# Editing a minibinder against a MaoC family dehydratase

The target is a MaoC family dehydratase from Chryseobacterium gleum.

Target sequence: MIIINSFDEYKSLEGQMIGDSDWHTIDQAQIDRFADATLDHQWIHIDQEKAEKEGPFQSTIAHGYLTLSLIPYLWKQIADVRNVKMEINYGIENLKFGAAVLVNSDVKLQATVRSVTDLRGTVKVVVEAKLLIRDCTKPAYTGDVVFLYHFL

Starting binder: SDFKDADGNIRQFDVRFVDSDGKTFNITALYNPYGQVRIPKADAKRMSKKSLREAKAAAKEALDIAEASQ

Co-folded model of the target and the binder:
């Protein structure tokens, strides 16, 4: 985990891969809870028998949006941004889903600081989020997470 | 003023705000197309009038700047 105490420290990381989260296992229970929460019960996510017999992956898979929704949890394992008056999760840009995440796969977030811009006291940070899948060369997704900060 | 009379689309943002006493609030900021900010009542109840005013002003400043930079 990297500690970032100021705009200047964040700016110094511009262009750098700053770290990875720990591995997280996505099990069927987590997938089923996400299906219930989002009302997305497509058979490929929740019906293990049908997914194994008839599915293209021979397994249930996590919802793409489940894997995306883990960003706040996984990001906290990579960076601790301190001396913050305000932080806003502004958005995600250029999101591209890639490889499917099969049930019981391990994933981790890899973060690269793309840009840090001081806009008259509001600091806009763009972080590339790449979700890696253990033993897979293709990521589950890449996207640019945008944070807004006011530092103390 | 009436936030809903000003809207087309309302966007919501997760905000972590630290007030002048150092107390942290994890709140929602609602932002309309006219650049008005509102904090839902459930979040506002946990804040002093001063902290609420500060959070609204800070969120508006940041969101207005970010929107203009796009």
């Amino acid at each position: 985990m990297i500690i970032i105490n100021s705009f200047d420290e964040y700016k110094s990381l511009e262009g750098q891969m700053i770290g990875d989260s720990d591995w997280h296992t996505i099990d069927q229970a987590q997938i089923d809870r996400f299906a219930d929460a989002t009302l997305d019960h497509q058979w490929i996510h929740i019906d293990q028998e049908k997914a194994e017999k008839e599915g293209p992956f021979q397994s249930t898979i996590a919802h793409g949006y489940l894997t995306l929704s883990l960003i706040p949890y996984l990001w906290k394992q990579i960076a601790d941004v301190r001396n913050v008056k305000m932080e806003i999760n502004y958005g995600i840009e250029n999101l591209k889903f890639g490889a499917a995440v099969l049930v019981n796969s391990d994933v981790k977030l890899q973060a690269t600081v793309r840009s840090v811009t001081d806009l008259r006291g509001t600091v806009k940070v763009v972080v590339e989020a790449k979700l890696l899948i253990r033993d897979c060369t293709k990521p589950a997704y890449t996207g640019d997470v945008v944070f807004l900060y006011h530092f103390l | 003023s009436d936030f809903k009379d000003a809207d087309g689309n309302i966007r919501q943002f997760d905000v972590r705000f630290v007030d002048s006493d150092g107390k942290t609030f994890n709140i929602t900021a609602l932002y309309n197309p006219y650049g008005q900010v509102r904090i839902p009542k459930a979040d506002a109840k946990r804040m002093s009038k001063k902290s609420l005013r500060e959070a609204k002003a800070a969120a508006k400043e940041a969101l207005d700047i970010a929107e203009a930079s796009q």

All structures and binding effects described here are computed, and none has been measured.

## 1. R11K + F17I + L63K

If R11K + F17I + L63K is applied to the starting binder, our initial template, predicted binding drops sharply. In the template, strand residue F17 rests against the target's K85 and M86, helix residue L63 covers the target's I88 and Y90, and R11 only grazes Y90. The mutant has no reliable pose. Shrinking one hydrophobic side chain and putting a charge on another are both plausible causes.

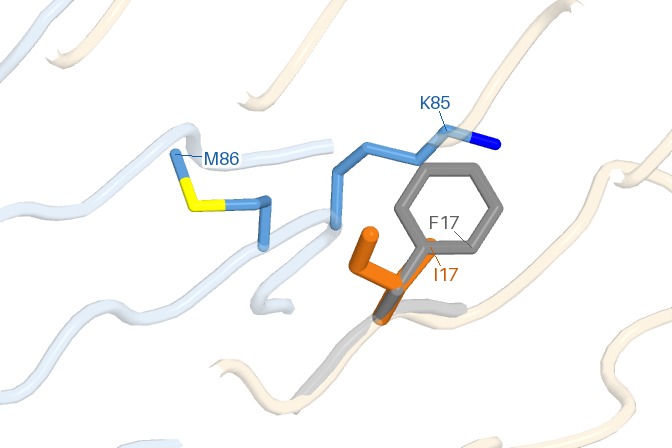
F17I beside the target's K85 and M86, with the old side chain gray, the new one orange and target residues blue. Dashes in these pictures mark polar contacts in a single prediction; a bond that most other predictions lack is treated as absent in the text.

## 2. E61K + Q70V

The E61K + Q70V mutant may well bind about as tightly as the template. Both original residues only brush the target. On the helix, K61 gains a hydrogen bond to the backbone of the target's R120, while V70, at the binder's tip, makes no lasting contact. These changes bring no net benefit, so the template stays.

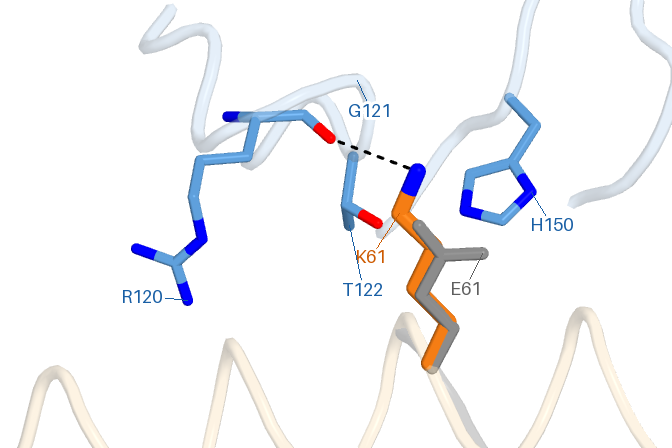
E61K with the target's R120, G121, T122 and H150.

## 3. F17D + I65Y

Once F17D + I65Y is introduced, the modelled interaction weakens severely, and no dependable pose remains. Aspartate puts a charge where the binder's F17 met the target's K85 and M86, probably a poor match for methionine. Tyrosine may also be too bulky for the helix site where I65 touched the target's L119 and T122.

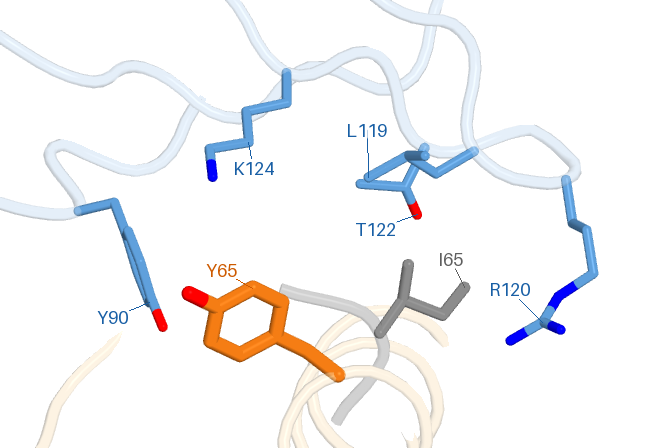
I65Y laid onto the template's pose, with the target's Y90, L119, R120, T122 and K124.

## 4. V15M + S69D

What V15M + S69D does to predicted binding is strengthen it. On the strand, M15 touches the target's M86 and I88, as valine did. Near the helix end, S69 hardly reached the target, whereas D69 leans on its L119 and forms a salt bridge with its K124. That charge pair is an appealing explanation, though neither edit is tested alone. Both enter the template.

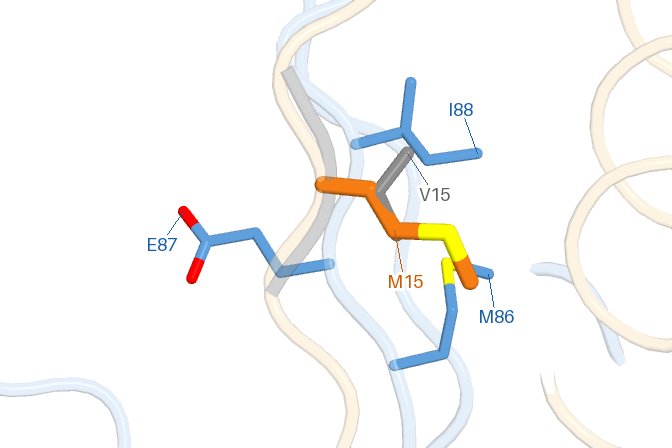
V15M with the target's M86, E87 and I88.

## 5. D19E + A62N

In this binder, D19E + A62N greatly reduces predicted binding, leaving no trustworthy pose. D19 only skimmed the target's K85, and glutamate keeps its charge. A62 is the likelier suspect: it sits on the helix against the target's L148, where a polar amide could be buried without hydrogen-bond partners.

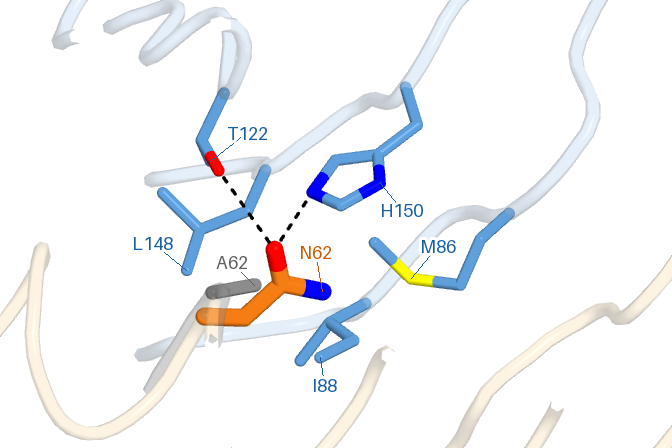
A62N with the target's M86, I88, T122, L148 and H150.

## 6. A58S + A59Y + D69N

Against the template, A58S + A59Y + D69N loses heavily on predicted affinity. Along the helix, S58 still meets the target's M86, and Y59 reaches its I88. Neutral N69 stays on the target's L119 but gives up the K124 salt bridge. That loss, or a polar serine against methionine, may outweigh a new salt bridge between the binder's E54 and the target's K85.

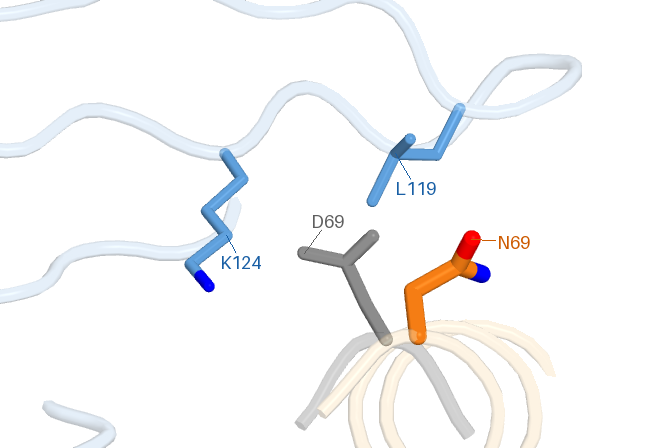
D69N with the target's L119 and K124.

## 7. M15N + V18D + S20W

If M15N + V18D + S20W is applied, computed binding falls steeply, and the binder has no convincing placement. M15 lay against the target's M86 and I88, V18 hydrogen-bonded to its K85 through the backbone, and loop residue S20 was peripheral. Asparagine and aspartate are less hydrophobic and poor strand formers, so they may undermine the pairing of binder and target strands.

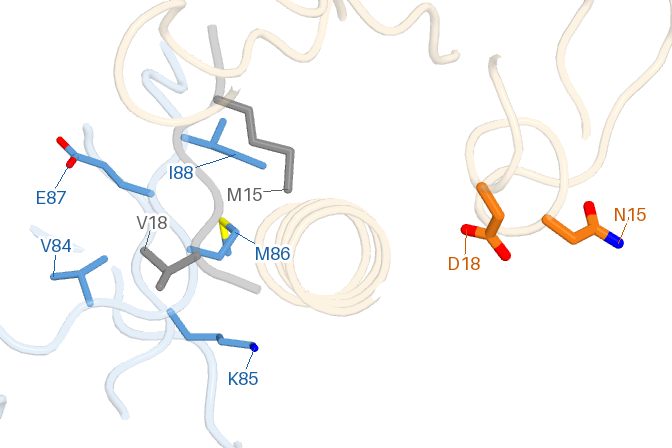
M15N and V18D laid onto the template's pose, with the target's V84 through I88.

## 8. M15V + A62I + D69E

The M15V + A62I + D69E mutant is expected to bind about as tightly as the template. V15 keeps methionine's partners. I62 spreads beyond the target's L148 to M86, I88, T122 and H150, while E69 moves its salt bridge from the target's K124 to R120. Meanwhile, the binder's V18 loses part of its hold on K85. Gains and losses may cancel, and the template is unchanged.

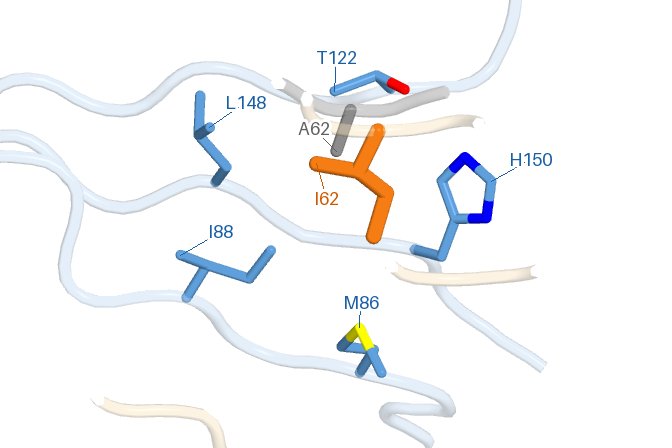
A62I with the target's M86, I88, T122, L148 and H150.

## 9. F13M + E54A + D69H

Once F13M + E54A + D69H is introduced, the predicted interaction becomes much weaker. M13 still touches the target's I88 and Y90, but without a flat aromatic ring. A54 loses glutamate's faint contact with the target's K85, and H69 keeps L119 but drops the K124 salt bridge. As in mutant 6, removing the charge at 69 accompanies a large loss, which suggests that it matters.

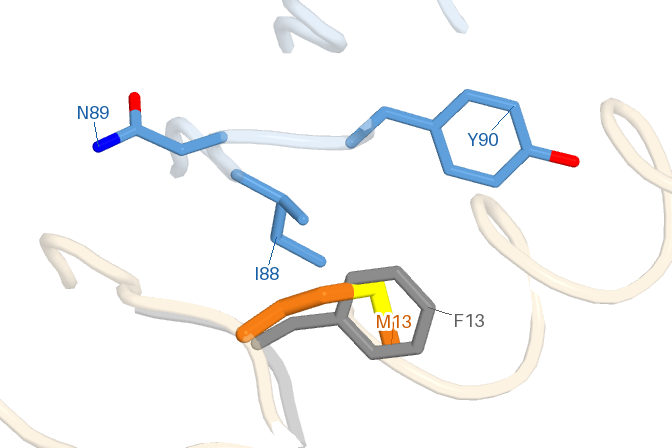
F13M with the target's I88, N89 and Y90.

## 10. K45R + A58L + I65A

What K45R + A58L + I65A does to modelled binding is improve it. A58 touched only the target's M86, while the longer L58 also reaches K85 and H150. A65 keeps the target's L119 but releases T122, which the binder's A62 picks up, and E54 gains a salt bridge to K85. Position 45, on the binder's other helix, makes no steady contact either way. The interface helix may simply sit better with its bulk redistributed. All three edits carry forward.

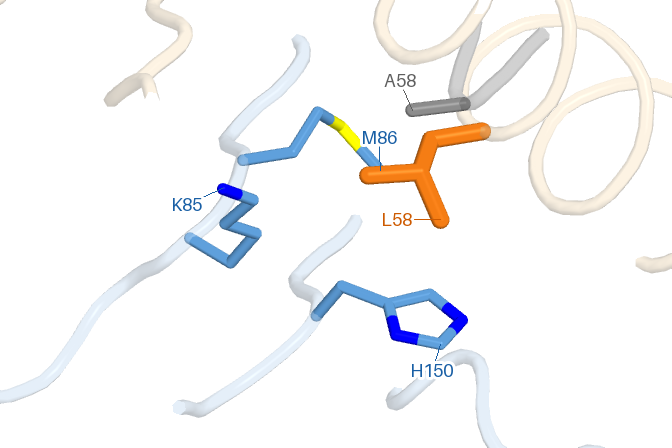
A58L with the target's K85, M86 and H150.

## 11. R11Y + D14Y + M15N

In this binder, R11Y + D14Y + M15N cuts predicted binding drastically. Y11 makes no steady contact, and Y14 keeps the backbone hydrogen bond to the target's N89 but otherwise loses touch with it. N15 retains the target's I88 and loses M86. As in mutant 7, asparagine looks poorly suited to this hydrophobic spot.

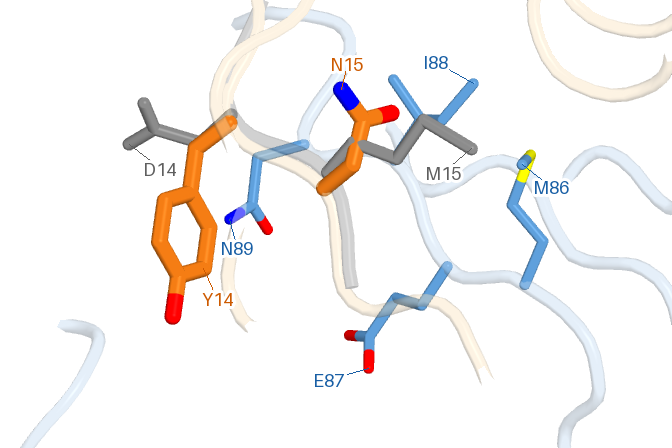
M15N and D14Y with the target's M86, E87, I88 and N89.

## 12. R16N + E54W + D69E

Against the template, R16N + E54W + D69E loses badly on computed affinity, and its pose is uncertain. Asparagine cannot reproduce R16's salt bridge to the target's E87, nor tryptophan E54's bridge to K85. E69 keeps the charge that paired with the target's K124 and was tolerated in mutant 8, so the other edits are the likelier causes.

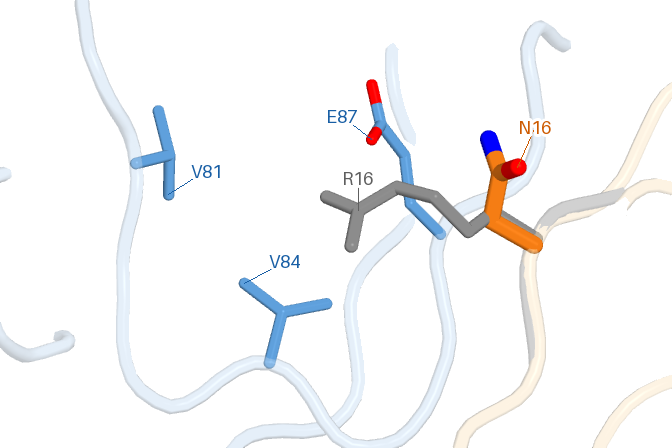
R16N with the target's V81, V84 and E87.

## 13. L58I + E67T

If L58I + E67T is applied, predicted binding stays roughly flat. I58 preserves leucine's contacts with the target's K85, M86 and H150. Farther along the helix, T67 loses glutamate's hydrogen bond to the target's Y90, which suggests that this bond is dispensable. The template stays.

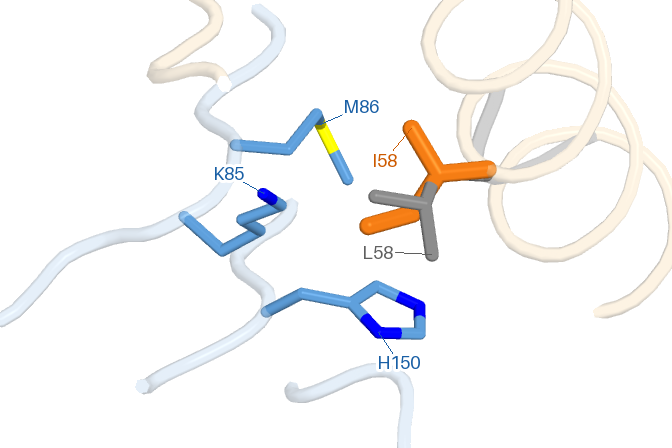
L58I with the target's K85, M86 and H150.

## 14. F13H + M15D + E67V

The F13H + M15D + E67V mutant may well bind far less tightly than the template, and no credible pose emerges. F13 and M15 together covered the target's M86, I88 and Y90, a surface where polar histidine and charged aspartate are probably costly to bury. V67 cannot hydrogen-bond to Y90, though mutant 13 tolerated losing that bond.

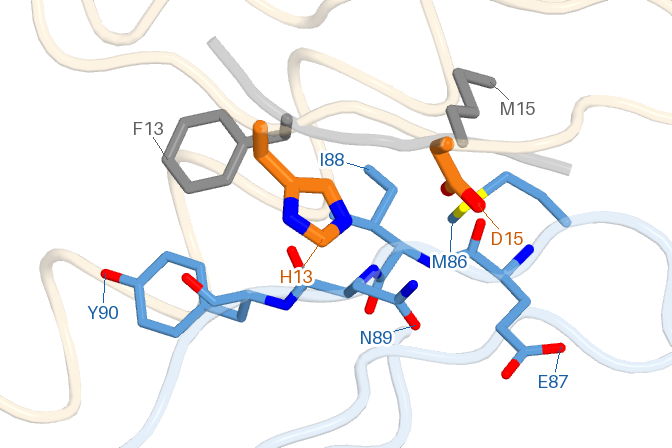
M15D and F13H laid onto the template's pose, with the target's M86 through Y90.

## 15. M15V + P40K

Once M15V + P40K is introduced, the predicted interaction strengthens. V15 meets the target's M86 and I88 just as methionine did, and loop position 40 has no steady contact before or after. Elsewhere, the binder's A59 gains M86 and A65 gains T122, while A62 loses L148. These shifts do not clearly explain the improvement, although valine's preference for strands could help. Both edits join the template.

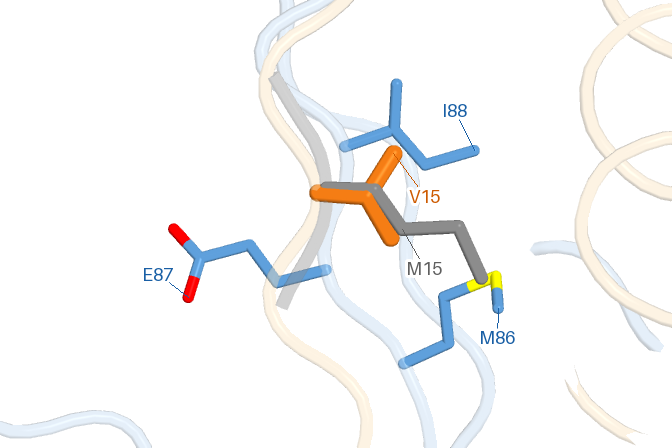
M15V with the target's M86, E87 and I88.

## 16. L58V + A62Y

What L58V + A62Y does to expected binding is weaken it greatly. The shorter V58 keeps the target's M86 but loses K85 and H150. Y62 extends from the target's T122 to M86, I88 and H150, hydrogen-bonding to the last. Yet the binder's E61 loses H150 and A65 loses L119, so the large ring may be propping the helix away.

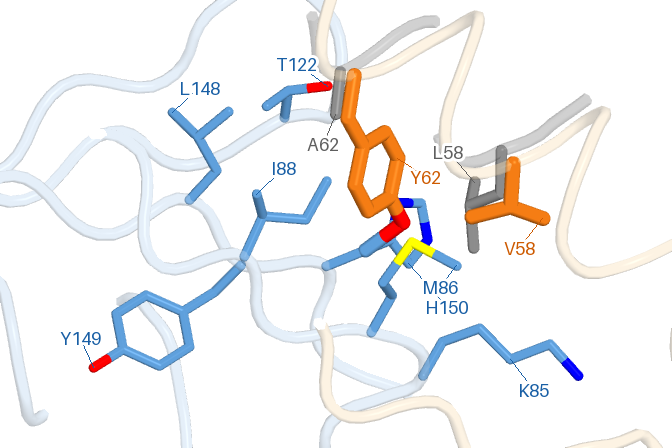
A62Y and L58V with the target's K85, M86, I88, T122, L148, Y149 and H150.

## 17. F17A + D19N + E67L

In this binder, F17A + D19N + E67L reduces modelled binding substantially. A17 scarcely reaches the target's K85 and M86, N19 loses a marginal K85 contact, and L67 drops the hydrogen bond to Y90. Every replacement of the binder's F17 has come with a large loss, pointing to the ring's importance, although none was made alone.

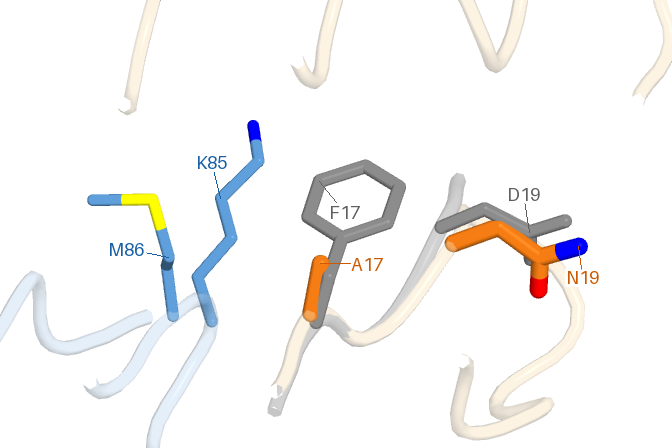
F17A and D19N with the target's K85 and M86.

## What this target wants

The best design is mutant 15, which is predicted to bind far better than the start and has a confidently modelled interface. It carries P40K + K45R + A58L + I65A + S69D, with position 15 back to valine.

Final binder: SDFKDADGNIRQFDVRFVDSDGKTFNITALYNPYGQVRIKKADARRMSKKSLREAKALAKEALDAAEADQ

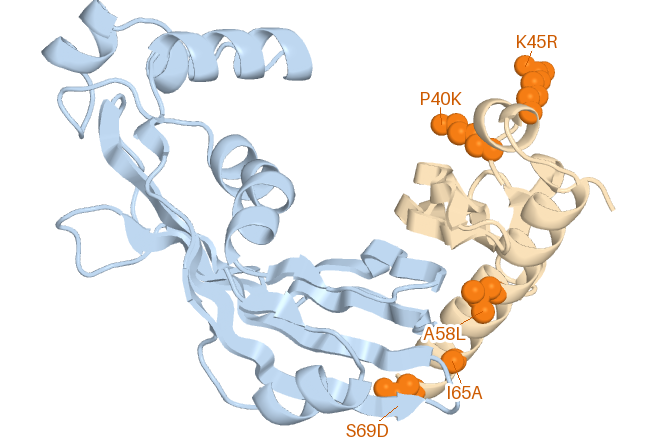
The final complex, with the target pale blue, the binder pale orange and side chains that differ from the start as orange spheres.

The predictions favor a binder strand whose backbone pairs with the target's K85, E87 and N89 through positions 18, 16 and 14. Between these, they favor hydrophobic side chains over the target's M86, I88 and Y90: phenylalanine at 13 and 17, and valine or methionine at 15.

On the helix, they favor leucine or isoleucine at 58, and the best design keeps L63 against the target's I88 and Y90. Alanines at 62, 65 and 66 fit against the target's L119, T122 and L148, with isoleucine also tolerated at 62. Around this core, the preferred charges are the binder's R16 facing E87, E54 facing K85 and D69 facing K124.

Since edits always came in groups, these preferences are inferences. The predictions argue against polar residues on the hydrophobic face, smaller side chains at 17, tyrosine at 62 or 65, and removing the salt bridges.